# Engineering an antibody Fv against a YlxR family protein

The target, a YlxR family protein from Candidatus Stercoripulliclostridium: MYTPERMCAVCRKRLPKEKLLRIAVNSDGVRVDFSGKLQGRGAYLCKDSACIDKCIKKRMLERILKTEVPSQIYETLQSVRNGQEKAE

The starting antibody Fv: VH: QVQLKESGPGLVAPSQSLSITCTVSGFSLTSYDVNWIRQPPGKGLEWLGMIFLAGSTDYNSALKSRLSITKDNSKSQVFLKMNSLQTDDTARYYCARDNDPNNAPFGLAYWGQGTLVTVSA VL: DIQMTQTTSSLSASLGDRVTISCRASHDIYNSLNWYQQKPDGTLKLLIYYTDNLQSGVPSRFSGSGSGTDYSLTISNLEQEDVATYFCQQDWDFPETFGGGTKLEIK

The site is strongly basic. The target presents K54, K57, K58 and R63 on helices, R59 and K66 on loops, and R12 on a strand, with the acidic E62 among them. The starting antibody meets this surface with carboxylates and with aromatic and aliphatic side chains, which can lie against the long hydrocarbon stems of lysine and arginine.

Antibody residues carry H: or L: for the heavy or light chain and are numbered sequentially along each chain; target residues have no prefix. All structures and outcomes here come from computation rather than measurement. Each design is built on and compared with the current lead, initially the starting antibody.

## Design 1: H:D98->L

In CDR-H3, H:D98 rests against R63 without forming a salt bridge. With leucine in its place, predicted binding is much stronger, and this design becomes the current lead.

H:L98 also lies against R63. Elsewhere, H:Y32 gains a hydrogen bond to K66, the H:N103 backbone bonds to R12, and H:F106 meets M60, while H:D33 loses its packing against R63 and L:D93 its salt bridge to K57. Leucine plausibly covers the arginine without the cost of burying an unpaired carboxylate.

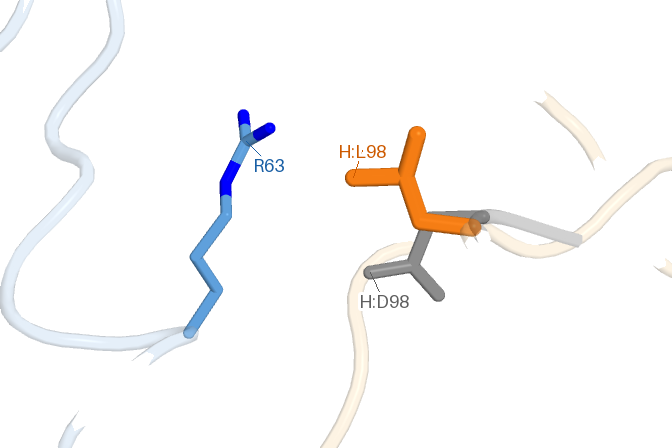
H:D98->L beside R63, with the old side chain in gray, the new one in orange and the target residue in blue. Each close-up shows one of several predicted models, with close polar atoms joined by dashes; only those that persist from model to model count as bonds in the text.

## Design 2: H:A104->E + H:P105->W

Further along CDR-H3, H:A104 grazes R12 and H:P105 sits against R63. The paired substitution is predicted to be severely damaging and is discarded.

No reliable binding pose emerges. Tryptophan may be too bulky here, or the loop may depend on a small alanine and a rigid proline, but the two effects cannot be separated.

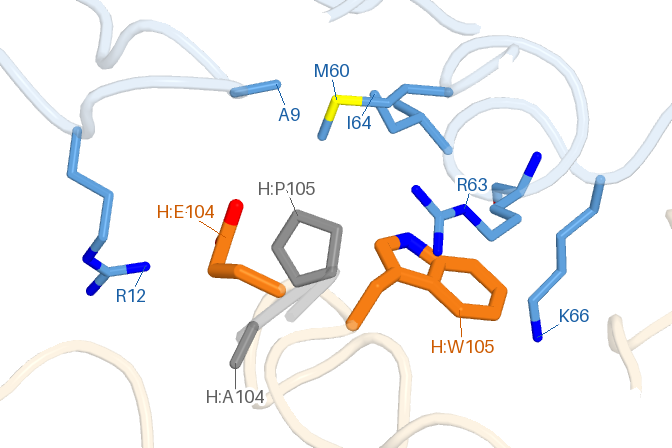
H:A104->E + H:P105->W, with target residues including R12, M60, R63 and I64.

## Design 3: H:P101->R

The ring of H:P101, also in CDR-H3, contacts K66. Arginine here is computed to be highly unfavorable, so proline stays.

The arginine finds no lasting partner and the antibody shifts on the target, losing the H:N103 backbone bond to R12 and the L:Y30 contact with A50. Repulsion between the added positive charge and the basic site is a likely cause.

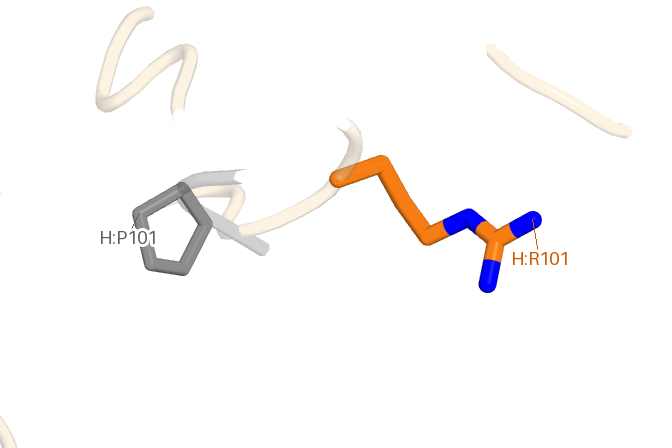
H:P101->R, with the earlier antibody laid onto the new pose and no target residue close enough to draw.

## Design 4: H:P101->V

The same proline, lying against K66, now becomes valine. This substitution is predicted to be tolerated, but it brings no clear gain and is not kept.

Valine makes no steady target contact, and the H:N103 bond to R12 again disappears. However, H:L53 gains contact with K66 and T67, and H:F106 with R12. The comparison suggests that arginine's charge or size, more than the loss of proline, causes the penalty in design 3.

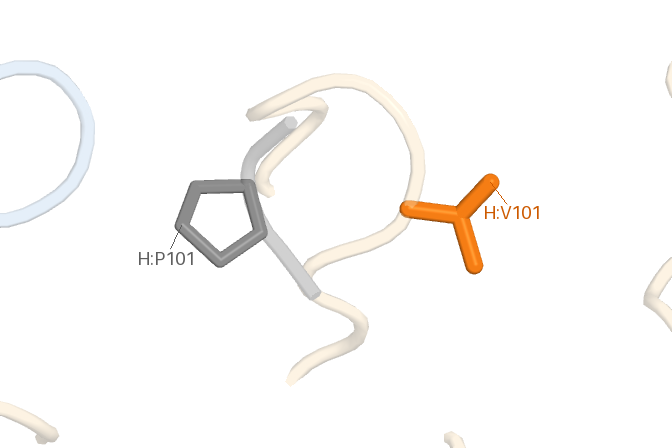
H:P101->V, with the earlier antibody superimposed on the new pose and no target residue within drawing range.

## Design 5: L:L33->V

L:L33 belongs to CDR-L1 but has no persistent contact with the target. Shortening it to valine leaves predicted binding about the same, and the current lead stands.

Valine likewise stays out of the interface. H:F106 picks up contact with R12, without evident benefit.

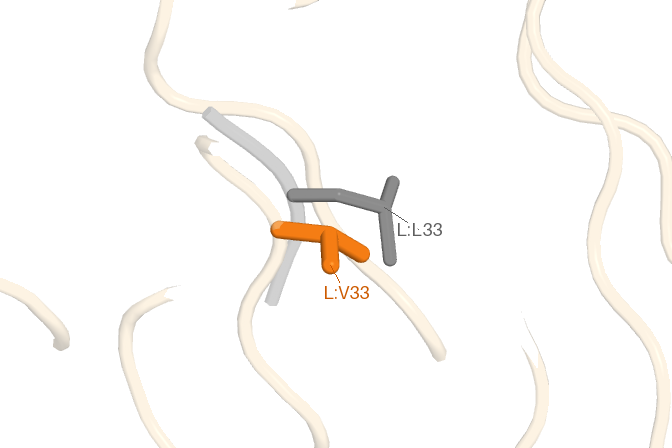
L:L33->V, with no target residue near enough to show.

## Design 6: H:D58->E + L:E96->D

One acid lengthens while another shortens. H:D58 in CDR-H2 has no steady target partner, whereas L:E96 in CDR-L3 forms a salt bridge with K58. Together the substitutions are predicted to improve binding, and both enter the current lead.

L:D96 keeps the bridge, and H:E58 just reaches R59. H:S56 gains a hydrogen bond to R59, and H:L53 meets T67. Glutamate may bring its charge nearer R59, while aspartate may hold K58 with less flexibility to lose. Neither is tested alone.

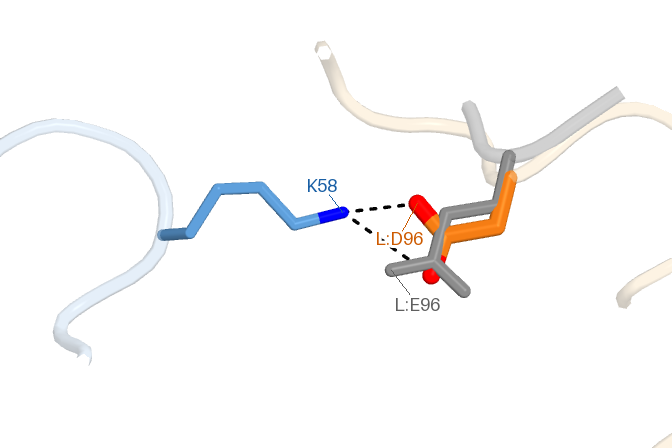
L:E96->D beside K58.

## Design 7: H:L98->I

H:L98, which covers R63, is exchanged for its isomer. The change is computed to be neutral, and leucine is retained.

Isoleucine maintains the R63 contact, although the H:S56 hydrogen bond to R59 is lost. Aliphatic character appears to matter more here than the position of the branch.

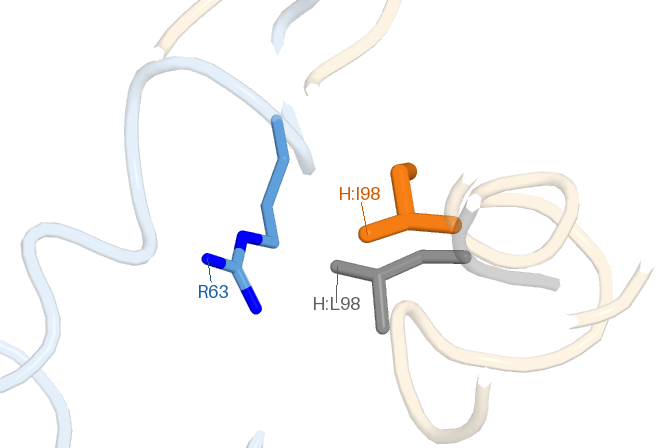
H:L98->I beside R63.

## Design 8: H:D33->K

H:D33 in CDR-H1 forms a salt bridge with R63, and lysine reverses its charge. Predicted binding is far weaker, so the aspartate remains.

The variant cannot be placed on the target with confidence. The probable explanation is that an attraction to R63 has become a repulsion, in an area already rich in positive charge.

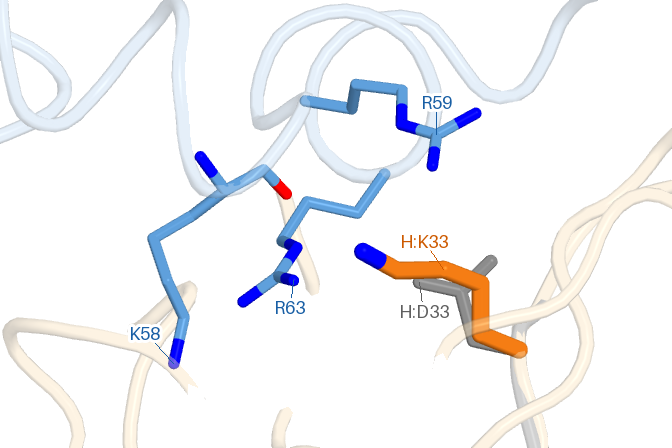
H:D33->K laid onto the earlier design's pose, with K58, R59 and R63.

## Design 9: H:Y32->T

The neighboring H:Y32 both lies against K66 and hydrogen-bonds to it. Threonine is predicted to be tolerated, though it is not carried forward.

The smaller residue has no stable contact with the target. Since losing the tyrosine's interactions costs so little, they probably contribute less than their appearance suggests.

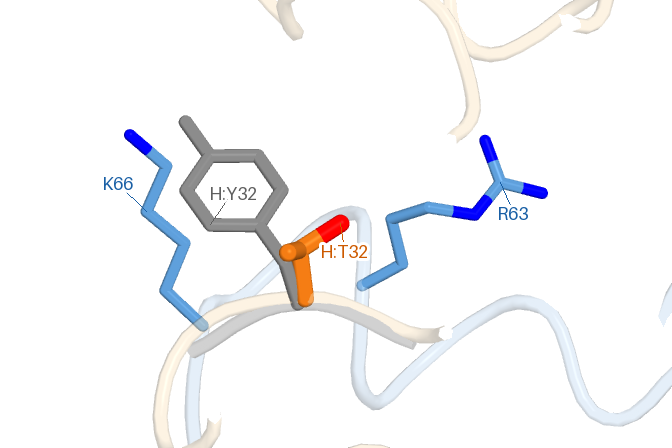
H:Y32->T with R63 and K66.

## Design 10: L:D91->L

In CDR-L3, L:D91 forms a salt bridge with K54 and a backbone hydrogen bond to K58. Leucine is predicted to impair binding greatly and is rejected.

The backbone bond survives, but the salt bridge does not. H:S56 also loses its bond to R59, while H:D33 gains packing against R63. The contrast with design 1 is instructive: the same exchange there removes an aspartate with no salt bridge to the target, whereas here it likely deprives K54 of an important countercharge.

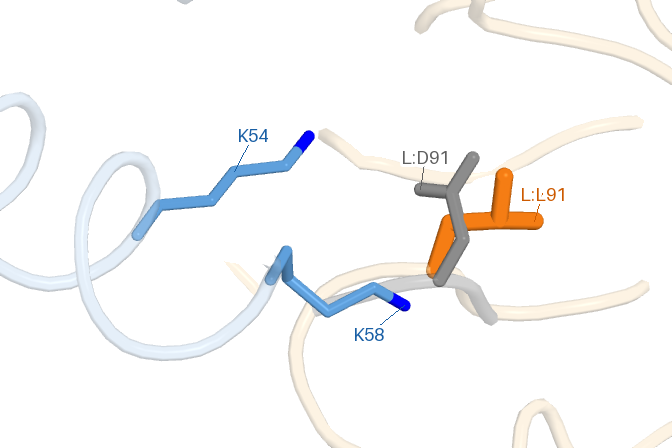
L:D91->L with K54 and K58.

## Design 11: H:D33->T + H:L53->R

H:D33 pairs with R63, and H:L53 in CDR-H2 nestles against E62, K66 and T67. Replacing both is computed to be strongly unfavorable, leaving the current lead unchanged.

No dependable pose is found. Threonine cannot supply the salt bridge, and arginine would bring positive charge toward K66, despite the nearby E62. Either could be responsible, although the result agrees with design 8 in suggesting that H:D33 matters.

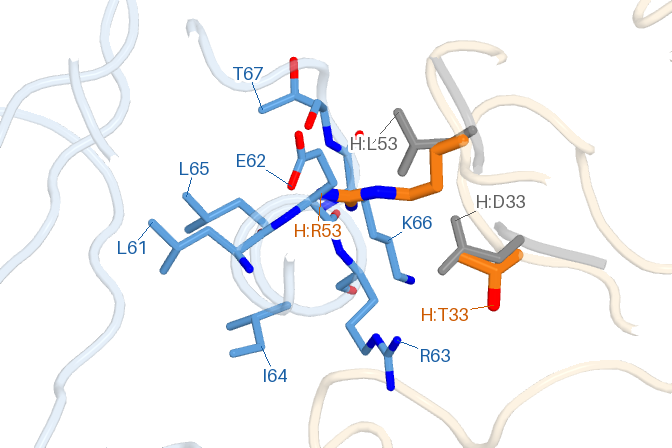
H:D33->T + H:L53->R laid onto the earlier design's pose, with the target segment from L61 to T67.

## Design 12: L:F94->L

The ring of L:F94 in CDR-L3 lies against K58. Leucine at this position is predicted to be very damaging, and phenylalanine is kept.

The modelled complex is too uncertain to assign new contacts. Hydrophobicity alone seems insufficient: a flat aromatic face may support the lysine stem, or attract its charge through a cation–π interaction, in a way leucine cannot.

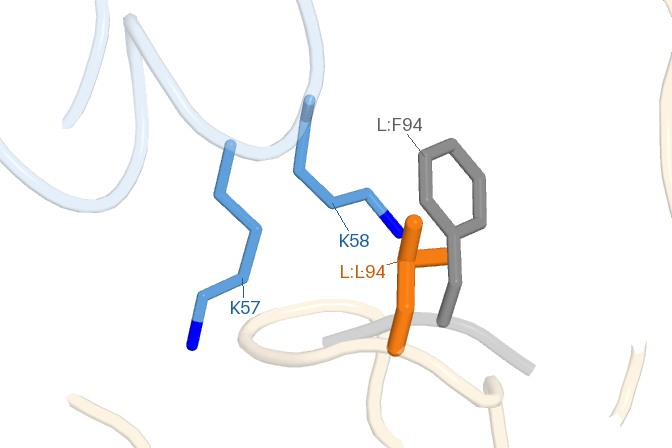
L:F94->L with K57 and K58.

## Design 13: H:S31->D

H:S31 in CDR-H1 only brushes K66. With aspartate, predicted binding is essentially unchanged, and the substitution is not adopted.

The acid remains at the margin of K66 and forms no salt bridge; separately, L:Y50 gains a hydrogen bond to the C11 backbone. Extra negative charge apparently needs suitable geometry to help, even on a basic target.

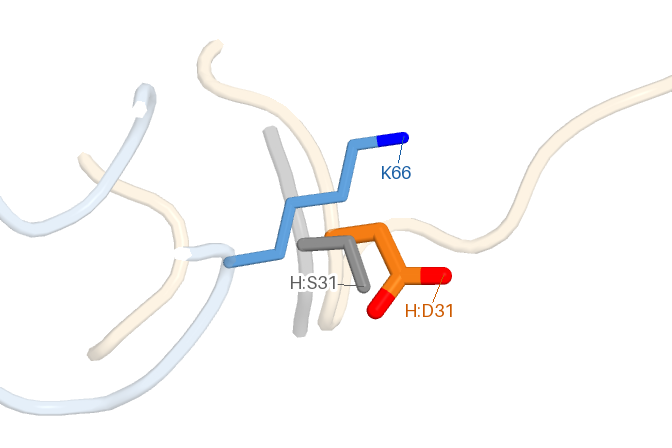
H:S31->D beside K66.

## Design 14: L:N53->Q

L:N53 in CDR-L2 makes glancing contact with R12. Lengthening it to glutamine is computed to make little difference, so asparagine stays.

The longer amide touches R12 just as lightly, consistent with a peripheral position.

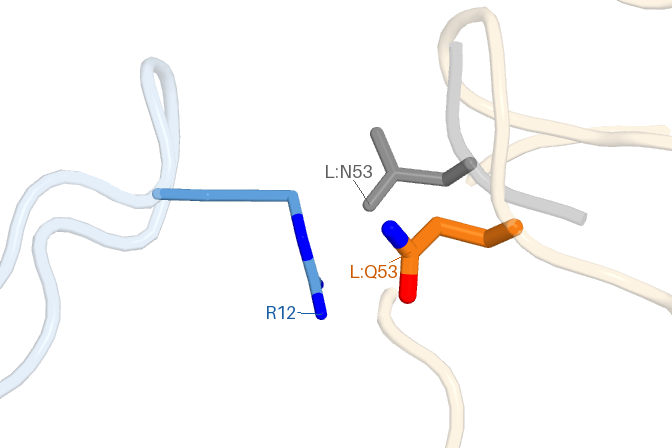
L:N53->Q beside R12.

## Design 15: H:P105->G + L:D96->N

H:P105 rests on R63 and I64, while L:D96 forms a salt bridge with K58. The combination is predicted to impair binding severely, and neither substitution is retained.

There is no trustworthy pose to inspect. Glycine removes the proline's packing surface and may loosen CDR-H3, while asparagine removes the charge facing K58. Either or both could account for the loss.

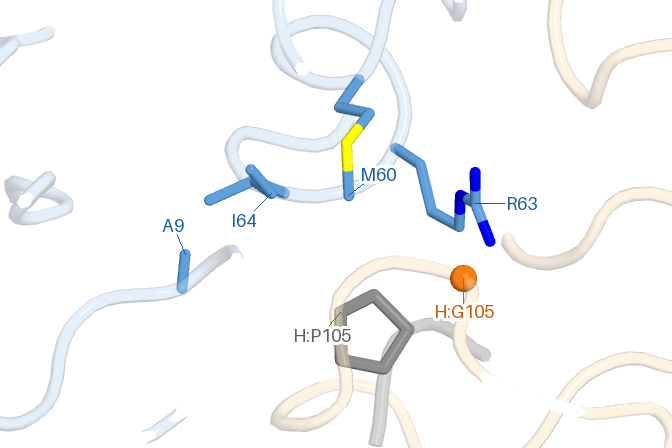
H:P105->G with A9, M60, R63 and I64.

## Design 16: H:F106->I

H:F106 in CDR-H3 contacts V10, R12 and M60. Isoleucine is predicted to be advantageous, and this design becomes the current lead.

H:I106 itself only skims R12, but its surroundings change. H:D100 gains a salt bridge to K66, and the backbones of H:T57 and H:P101 bond to R59 and R12, respectively. The hydrogen bonds from H:Y32 to K66 and H:S56 to R59 are lost, as is the H:P101 contact with K66. The benefit seems indirect, with the smaller side chain perhaps letting the loops settle differently.

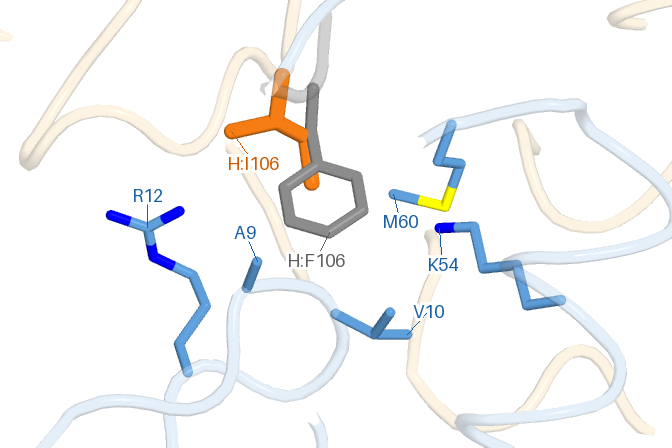
H:F106->I with A9, V10, R12, K54 and M60.

## Design 17: H:S56->E + H:P101->Q

H:S56 in CDR-H2 now lightly touches R59, and the H:P101 backbone bonds to R12. Predicted binding is weaker with this pair, which is set aside.

H:E56 lies near the like-charged E62, and H:Q101 has no steady partner. The H:T57 bond to R59 and the H:A104 contact with A9 disappear, though H:D33 gains packing against R63. Repulsion from E62 and a disturbed CDR-H3 are both plausible causes.

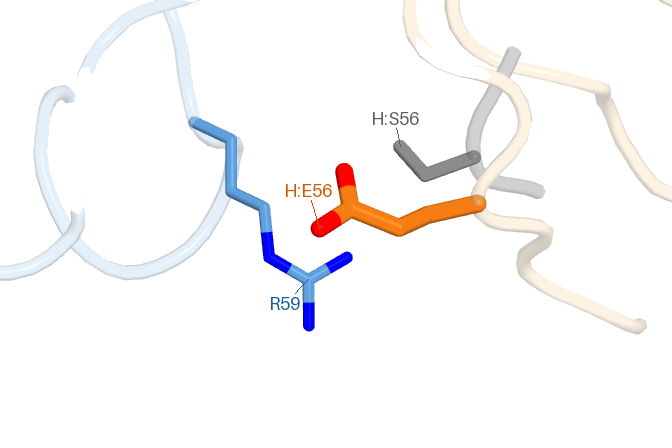
H:S56->E beside R59.

## Design 18: H:P105->R

H:P105, seated against R63 and I64, is now changed on its own. Arginine is computed to be highly unfavorable and is not kept.

It contacts R63 and K66 and hydrogen-bonds to the R63 backbone, but its charge sits close to K66. That lysine loses its H:D100 salt bridge and H:Y32 packing, and the H:P101 bond to R12 also goes. Repulsion and the loss of proline's compact rigidity probably outweigh the new contacts.

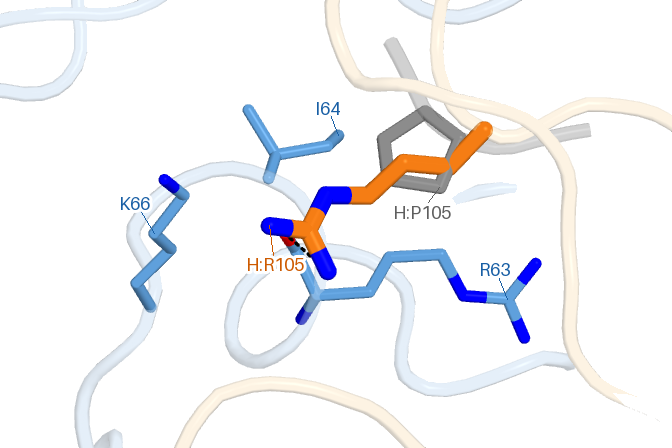
H:P105->R with R63, I64 and K66.

## The final design and what the target wants

The best design overall is design 16: VH: QVQLKESGPGLVAPSQSLSITCTVSGFSLTSYDVNWIRQPPGKGLEWLGMIFLAGSTEYNSALKSRLSITKDNSKSQVFLKMNSLQTDDTARYYCARLNDPNNAPIGLAYWGQGTLVTVSA VL: DIQMTQTTSSLSASLGDRVTISCRASHDIYNSLNWYQQKPDGTLKLLIYYTDNLQSGVPSRFSGSGSGTDYSLTISNLEQEDVATYFCQQDWDFPDTFGGGTKLEIK

It carries H:D98->L + H:D58->E + L:E96->D + H:F106->I. Its interface is modelled with confidence, and its predicted binding is much stronger than that of the starting antibody.

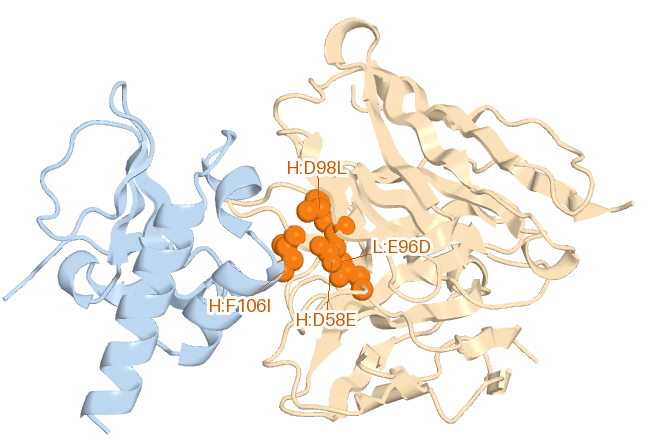
The final complex, with the target in pale blue, the antibody in pale orange and the side chains that differ from the start as orange spheres.

The predictions favor acids placed to pair with particular basic residues, most clearly H:D33 with R63 and L:D91 with K54. The final model also pairs L:D96 with K58, H:E58 with R59 and H:D100 with K66, although their individual contributions are not isolated.

Beside these charges, the predictions favor well-fitted nonpolar side chains: leucine or isoleucine at H:98 against R63, an aromatic ring at L:94 against K58, proline at H:105 against R63 and I64, and isoleucine over phenylalanine at H:106. Positions H:31, H:32, L:33 and L:53 appear more permissive.

The changes to avoid are added positive charge at H:33, H:101 or H:105, removal of the acids facing R63 and K54, and possibly a new acid near E62. Predicted binding is best served by specific salt bridges with snug nonpolar packing around them.